Side-chain swaps in an antibody against sigma-70 region 4

The starting design is an antibody Fv set against a largely helical surface of its target, region 4 of sigma-70 from Blautia sp. KLE 1732.

Target: MVEEERNETLYKAVGSLPEIQRRRFLLYYEHDFNFYQIAAMEHCTASAIQKSVAIAKEKVKAEMRKYLQP

Starting design: VH: QVQLVQSGAEVKKPGSSVKVSCKASGYTFTTDFMHWVRQAPGQGLEWMGWILPIFDKTQYNEKFKGRVTITADKSTSTAYMELSSLRSEDTAVYYCARGFESLDYWGQGTTVTVSS VL: DIQMTQSPSSLSASVGDRVTITCKASQNIYFALAWYQQKPGKAPKSLISSFLILQSGVPSRFSGSGSGTDFTLTISSLQPEDFATYFCQQHRNLIYTFGQGTKVEIK

Predicted structure:
């Protein structure tokens, strides 16, 4: 049950990301697009996509910590 | 302004094919998912598939396996849906729609009537 | 594949009523749910994405809630322009499935 609660919290945190960051996060982590493909889709650099995904990941981690603290 | 303009109504005989077009403007056509969704009279919405034109990548609803082909012409910003071996139950309004998590922009719909 | 079941299929309500529509997925879709409004003769209009995010221009009387398999669309105070058919839609694995719809009629 702890693993199931963690997964639910994870996906709620992902769902709360700003739309652009959530799109990039999902394309990269869920749908197996690489940073170059996402960059081509959005007319920007792969470095910009990588930074954006990293920011989104940190936001998700921060939301996860709120629910996992005793 | 995002606009999706579809081709006109069609009347078809059973066993034939139909190809509906959807011309996009107001955004970069190649870089977002374009969907085809149909609605039979008095019925709900039924997803048929999508194309991601930049990679010429498609995904189809298994229900239409072998009968539907979705294509795109990047030079004219136009998506196409072709449905073959038409039956009377294929009578519906066919929509194109753009989006990823939700379908935010829709064409006006194309009525396809299949009758003997 | 994932099936989406809405309930009720139809309902009658008066202006000012609180209306709730439910959507159940055959398996966990987490946040991957959208709601649409469709009026007769018109294309659907997106209301909510990620089960709870209102789209631009959508009145605040609309709200979404739920998680996992069970989702709810709520209209807190029904207005005359809200009489329509409502659909849910899931998008897990880039496969899209609509619920069968819920028709909201004037009483």
């Amino acid at each position: 049950m702890v693993e199931e609660e963690r997964n639910e919290t994870l996906y709620k945190a992902v769902g709360s990301l700003p739309e652009i960051q959530r799109r990039r996060f999902l394309l990269y982590y869920e749908h197996d697009f690489n940073f170059y493909q996402i960059a081509a889709m959005e007319h920007c650099t792969a470095s910009a996509i990588q930074k954006s995904v990293a920011i989104a990941k940190e936001k998700v981690k921060a939301e996860m910590r709120k629910y996992l603290q005793p | 302004q995002v606009q999706l303009v579809q081709s006109g109504a069609e009347v078809k005989k059973p066993g034939s094919s139909v190809k509906v077009s959807c011309k996009a403007s107001g955004y970069t056509f190649t870089t977002d998912f374009m969907h085809w969704v149909r609605q039979a009279p008095g019925q709900g919405l039924e997803w048929m598939g999508w194309i991601l034109p930049i990679f010429d990548k498609t995904q189809y609803n298994e229900k239409f396996k072998g009968r539907v082909t979705i294509t795109a012409d990047k030079s004219t910003s136009t998506a196409y849906m072709e449905l073959s071996s038409l039956r009377s139950e294929d009578t519906a309004v066919y929509y194109c729609a753009r989006g990823f998590e939700s379908l935010d922009y829709w064409g006006q719909g194309t009525t396809v009537t299949v009758s003997s | 594949d994932i099936q989406m079941t809405q309930s009720p299929s139809s309902l009658s309500a008066s202006v000012g009523d609180r209306v709730t529509i439910t959507c159940k997925a055959s398996q966990n879709i987490y946040f991957a749910l959208a709601w649409y409004q469709q009026k007769p003769g018109k294309a659907p209009k997106s209301l909510i994405s990620s089960f709870l995010i209102l789209q631009s221009g959508v009145p605040s009387r609309f709200s979404g809630s739920g998680s996992g398999t069970d989702f709810t669309l709520t209209i807190s105070s029904l207005q005359p322009e809200d009489f329509a058919t409502y659909f849910c839609q899931q998008h897990r694995n880039l496969i899209y499935t609509f619920g069968q719809g819920t028709k909201v009629e004037i009483k």

Every structure and binding outcome here is a computer prediction, and none has been measured. Numbering runs sequentially along each chain, without an antibody scheme. Binder residues are marked VH or VL, and unmarked residues are the target's.

VH Leu52, Ile54 and Phe55 in CDR-H2 cover the patch formed by Phe33, Gln37, Ala40 and Met41. VH Phe33 and Phe100 meet Leu27, while VH Asp32 and Glu101 form salt bridges with Arg23 and Arg22, respectively. VL Tyr30 and Phe31 rest on Tyr11, and VL Arg92 pairs with Glu30.

1. Q: VL Phe31 in CDR-L1 packs against Tyr11, Val14 and Leu26. What is the expected outcome of swapping it to Tyr? A: Probably unchanged binding, so the start remains the current lead. Tyr keeps Tyr11 and Leu26 but loses Val14. Its hydroxyl appears to add nothing useful.

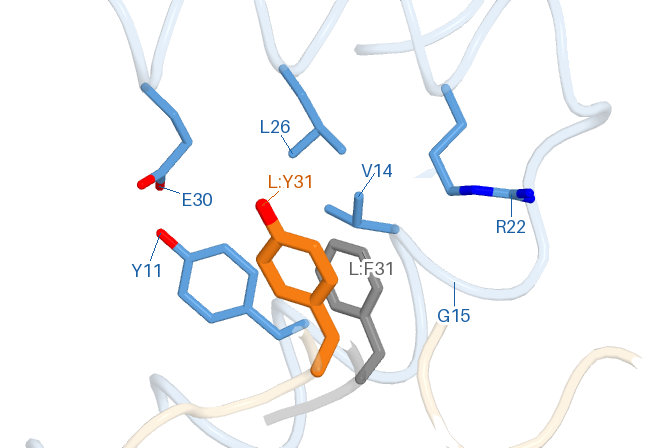
VL Phe31 to Tyr near Tyr11, Val14 and Leu26, with the old side chain gray, the new one orange and target residues blue. The close-ups each come from a single predicted structure, whose polar contacts are dashed; some don't hold up in repeat predictions, and the text doesn't count them.

2. Q: VL Ser50 in CDR-L2 hydrogen-bonds to Arg22, and VL Leu94 in CDR-L3 touches His31. With Ser50 to Asp and Leu94 to Val, does the design hold on as well? A: No, it is predicted to hold less well, and both swaps are dropped. Asp forms a salt bridge with Arg22, and Val still reaches His31. These contacts do not explain the decline, and neither swap is tested alone.

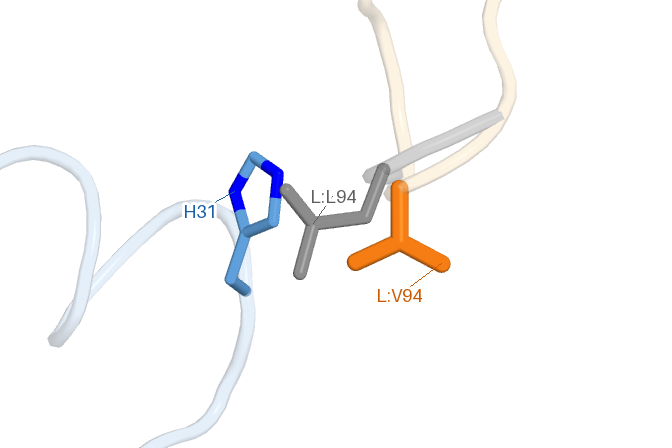
VL Leu94 to Val beside His31, with the old binder overlaid on the new pose.

3. Q: VH Thr31 in CDR-H1 touches Met41 and hydrogen-bonds to Arg23 through its backbone. Is Thr31 to Ser harmful or helpful? A: Helpful, by the prediction, and this design becomes the current lead. Ser keeps the backbone bond and gives up Met41. A smaller side chain may fit more comfortably, though the contacts show no obvious gain.

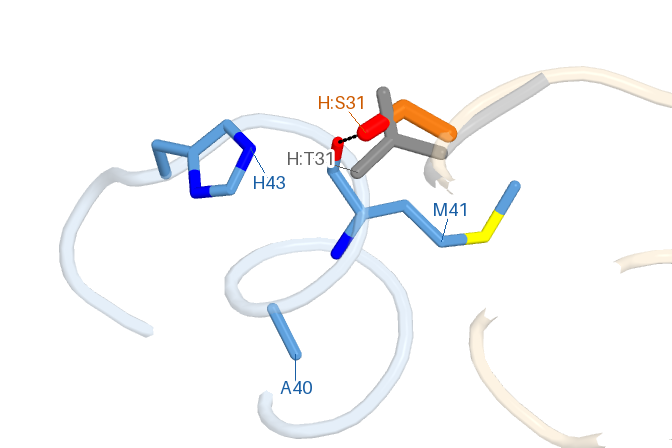
VH Thr31 to Ser near Ala40, Met41 and His43.

4. Q: VH Ser31 holds that backbone bond, and nearby VH Phe33 lies against Leu27. What should we expect from Ser31 to Arg with Phe33 to Val? A: Probably much weaker binding, so the current lead stands. The binder can no longer be placed with confidence. A bulky positive charge near Arg23 or a lost aromatic ring could be responsible, but that is conjecture.

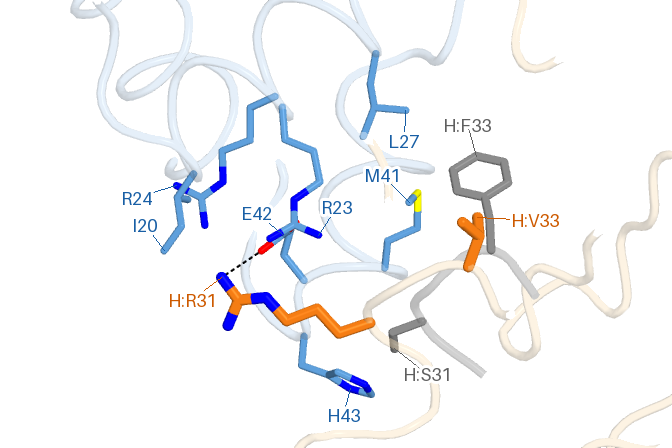
VH Ser31 to Arg and Phe33 to Val, with Arg23, Leu27 and Met41.

5. Q: VL Asn28 in CDR-L1 has no lasting contact with the target. Does the Asn28 to Lys variant hold on as well? A: Yes, and even better in the model, so Lys is carried forward. It forms salt bridges with Glu4 and Glu8, and VL Tyr30 gains contacts with the same residues. These glutamates sit a helical turn apart, which likely lets a long, positive side chain serve both.

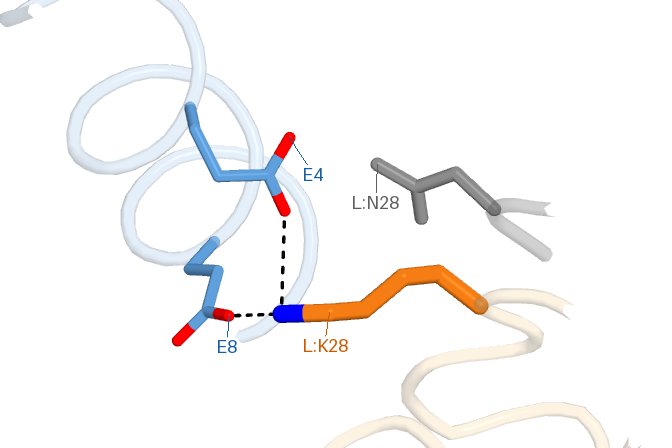
VL Asn28 to Lys with Glu4 and Glu8.

6. Q: VL Tyr30 hydrogen-bonds to Glu4 and touches Asn7, Glu8 and Tyr11. VL Arg92 pairs with Glu30 and hydrogen-bonds to Tyr11. Is Tyr30 to Val with Arg92 to Glu harmful or helpful? A: Neither, according to the prediction, and the current lead stays. Val retains only Tyr11, VL Glu92 finds no stable partner, and VL Lys28 loses Glu8. New packing elsewhere, including VL Phe51 on Tyr11, may compensate.

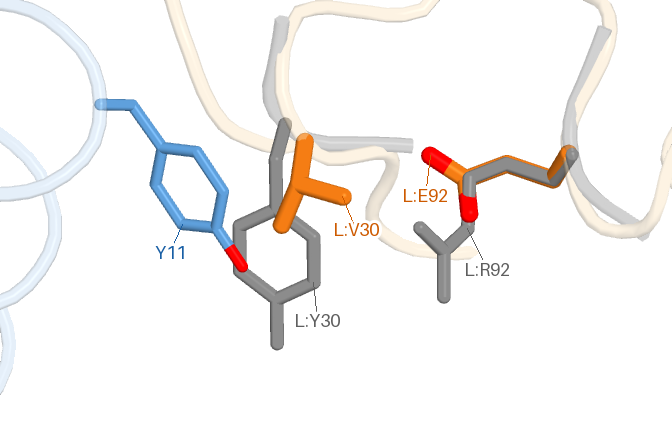
VL Tyr30 to Val and Arg92 to Glu near Tyr11, with the old binder overlaid on the new pose.

7. Q: VH Ser31 bonds to Arg23 through its backbone, while VL Asn93 in CDR-L3 only grazes His31. What is the likely outcome of Ser31 to Pro with Asn93 to Gly? A: Probably diminished binding, and neither is kept. Pro preserves the bond and touches Met41, Gly still grazes His31, and VH Thr28 leaves His43. Pro stiffens a loop and Gly loosens one, so either could be the cause.

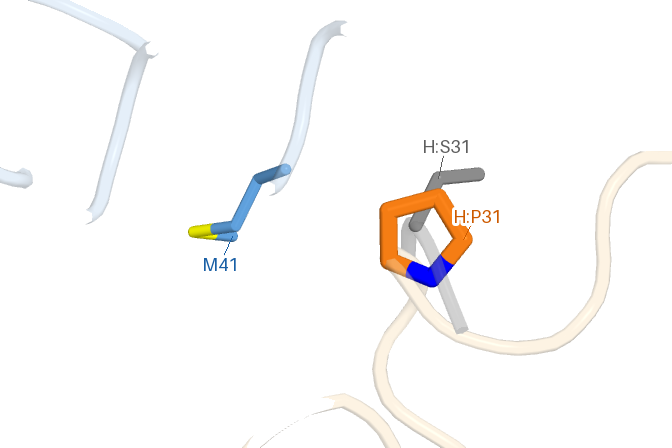
VH Ser31 to Pro beside Met41.

8. Q: VH Ile54 rests on Ala40 and Met41. If Ile54 to Val joins Ser31 to Gly at VH's backbone link to Arg23, does the design hold on as well? A: Yes, about as well in the model, leaving the current lead in place. Gly keeps the bond, which needs no side chain, and Val only brushes Ala40 and Met41. Close packing there may be dispensable, or a regained hydrogen bond from VL Ser50 to Arg22 may offset its loss.

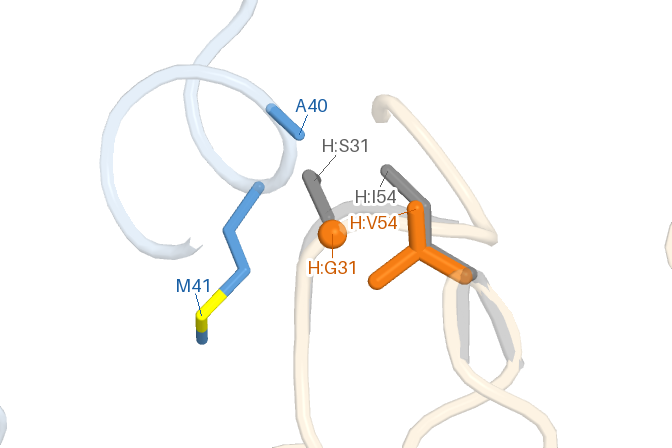
VH Ser31 to Gly and Ile54 to Val, with Ala40 and Met41.

9. Q: VH Glu101 in CDR-H3 pairs with Arg22, and VL Phe31 now contacts Tyr11, Val14, Gly15, Arg22 and Leu26. Is Glu101 to Gln with Phe31 to Val harmful or helpful? A: Neither shows in the prediction, so the current lead is unchanged. The salt bridge disappears, Gln merely skims Leu26, and Val hardly reaches Tyr11. VL Phe51 picks up Tyr11 and Val14, perhaps standing in for the missing ring.

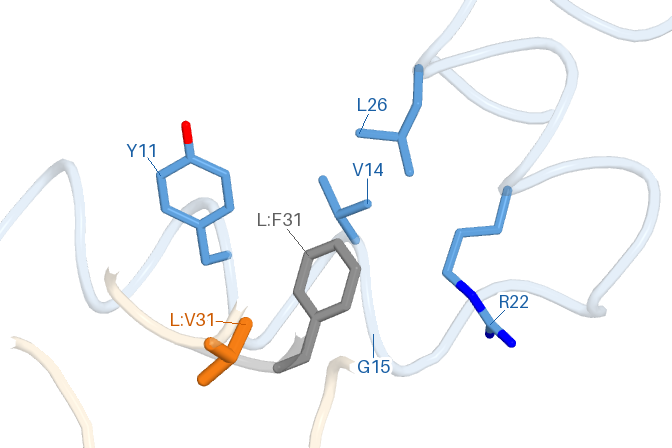
VL Phe31 to Val near Tyr11, Val14, Arg22 and Leu26.

10. Q: VL Asn93 makes only glancing contact with His31. What do we expect from Asn93 to Arg? A: Probably unchanged binding, and Asn stays. Arg is just as loosely engaged with His31. An added charge seems to offer little when it finds no partner.

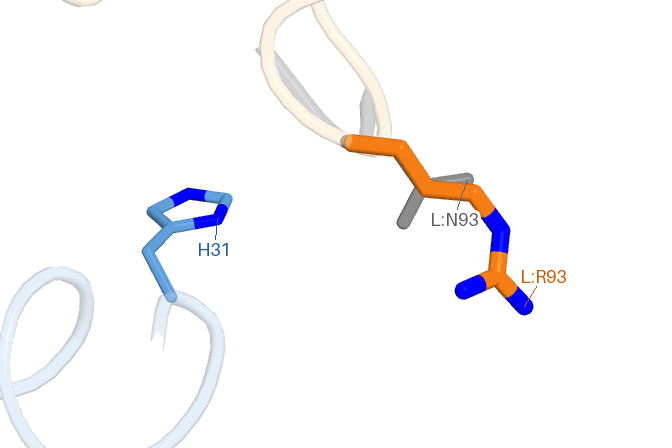
VL Asn93 to Arg beside His31.

11. Q: VH Phe55 lies against the target's Phe33, Gln37 and Met41. Does the Phe55 to Ile variant hold on as well? A: No, its predicted hold is weaker, and the swap is set aside. Ile keeps Phe33 and Gln37 but loses Met41. Although hydrophobic, it probably covers this patch less fully than a broad, flat ring.

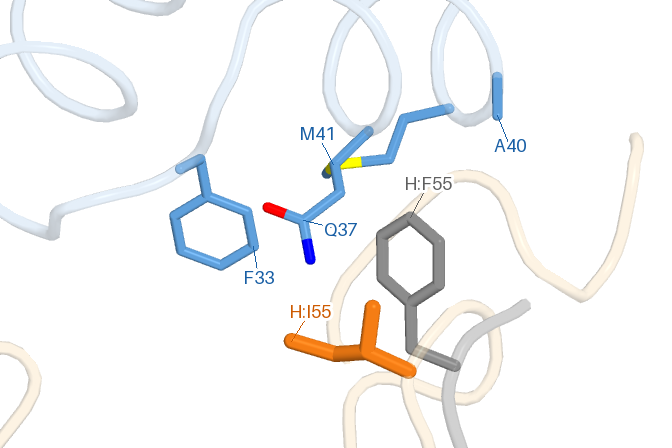
VH Phe55 to Ile with target Phe33, Gln37, Ala40 and Met41.

12. Q: VH Phe55 covers that same patch, and VH Phe100 in CDR-H3 packs against Arg23, Leu26, Leu27 and His31. Is Phe55 to His with Phe100 to Gln harmful or helpful? A: Very harmful, by the prediction, so both rings stay. His touches Gln37 and hydrogen-bonds to its backbone but loses Phe33 and Met41. Gln keeps only a hydrogen bond to Arg23. Polar bonds seem a poor trade for hydrophobic packing here, though each swap's share is unknown.

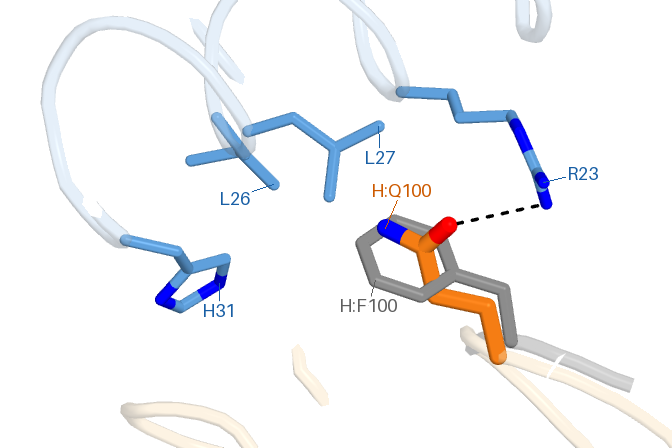
VH Phe100 to Gln with Arg23, Leu26, Leu27 and His31.

13. Q: With VH Phe55 on Phe33, Gln37 and Met41, what is the expected outcome of Phe55 to Lys alone? A: Probably greatly diminished binding, and the current lead holds. Lys touches only Phe33, and VH Phe100 slips off His31. A slim, charged side chain likely suits this mostly nonpolar patch even less than Ile does.

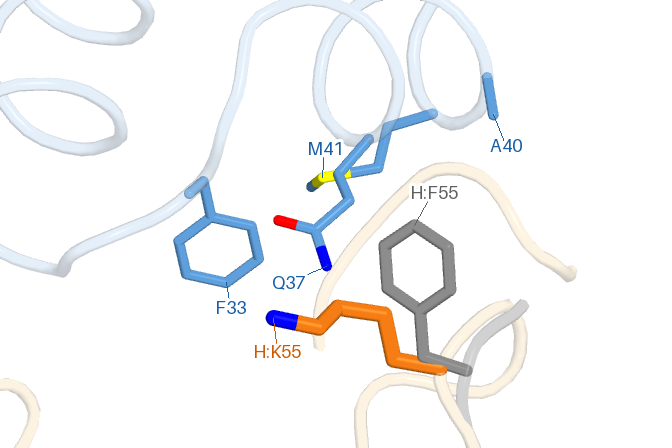
VH Phe55 to Lys with target Phe33, Gln37, Ala40 and Met41.

14. Q: VL Tyr30 engages Glu4, Asn7, Glu8 and Tyr11, while VL Ser50 lightly touches Gly15 and Arg22. With Tyr30 to Ala and Ser50 to Asp, does the design hold on as well? A: No, it is modelled to hold far less well, and neither swap is kept. Asp again pairs with Arg22, but Ala retains only Tyr11, and VL Lys28 loses Glu4 and Glu8. Losing that acidic site may account for much of the drop. Both designs with VL Asp50 decline, which casts suspicion on it without isolating it.

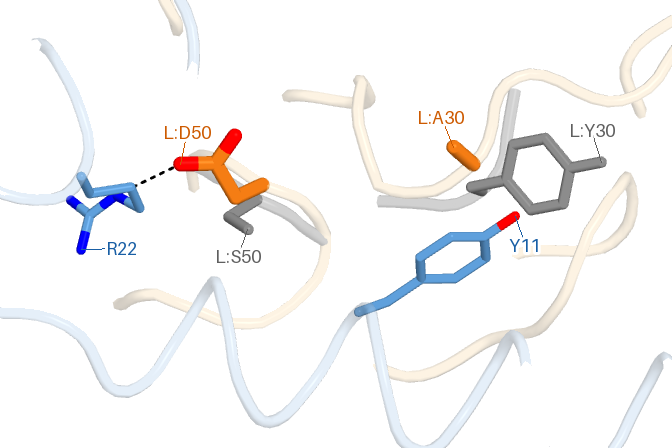
VL Tyr30 to Ala and Ser50 to Asp near Tyr11 and Arg22, with the old binder overlaid on the new pose.

15. Q: VL Lys28 pairs with Glu4 and Glu8, and VL Leu52 in CDR-L2 has no persistent target contact. Is Lys28 to Arg with Leu52 to Gly harmful or helpful? A: Helpful, as computed, and this becomes the current lead. Arg keeps the salt bridges and also packs against Glu4, while VL Phe31 gains Glu8 and Lys12 and loses Val14. Gly stays clear of the target. Arg's broad charged tip may suit the glutamates, or Gly may let its loop adjust, and the two effects cannot be separated.

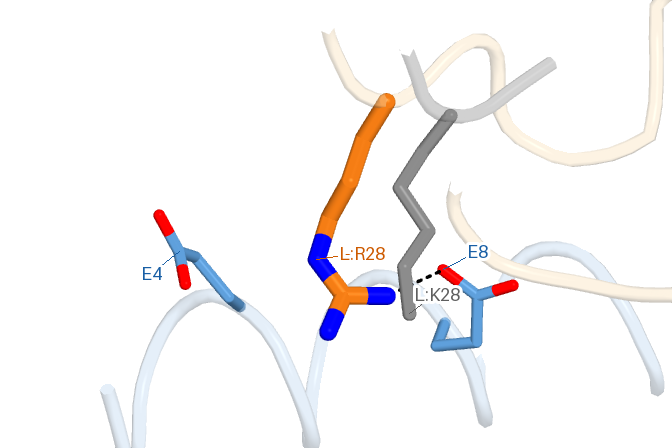
VL Lys28 to Arg with Glu4 and Glu8.

That design is the best overall, carrying VH Thr31 to Ser, VL Asn28 to Arg and VL Leu52 to Gly. It is predicted to bind far better than the start, with a confidently modelled interface.

Final design: VH: QVQLVQSGAEVKKPGSSVKVSCKASGYTFTSDFMHWVRQAPGQGLEWMGWILPIFDKTQYNEKFKGRVTITADKSTSTAYMELSSLRSEDTAVYYCARGFESLDYWGQGTTVTVSS VL: DIQMTQSPSSLSASVGDRVTITCKASQRIYFALAWYQQKPGKAPKSLISSFGILQSGVPSRFSGSGSGTDFTLTISSLQPEDFATYFCQQHRNLIYTFGQGTKVEIK

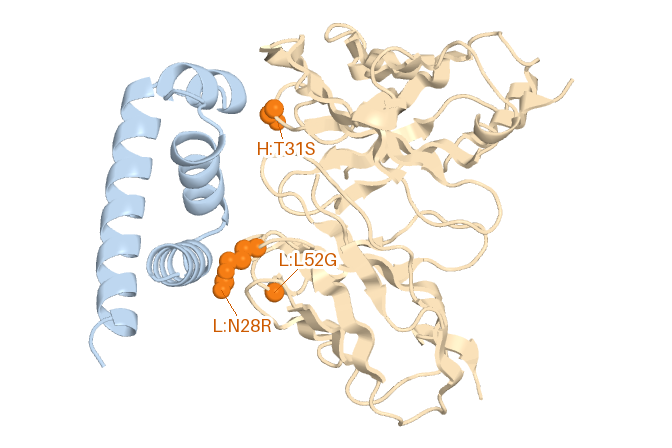
The whole final complex, with the target pale blue, the binder pale orange and side chains that differ from the start as orange spheres.

So what does this target want? The predictions favor Phe at VH 55, over the target's Phe33 and Met41, and a long, positive side chain at VL 28, facing Glu4 and Glu8. They favor a small residue at VH 31, with Ser the best supported. Keeping VH Phe33 and Phe100 against Leu27 also looks prudent, although neither is changed alone. The Tyr11 region appears more forgiving, and VL 93 accepts Asn or Arg.

The predictions argue against aliphatic or charged replacements for VH Phe55 and against trading the VH aromatic packing for hydrogen bonds. They also suggest caution with Asp at VL 50, since its new salt bridge appears only in designs predicted to bind less well.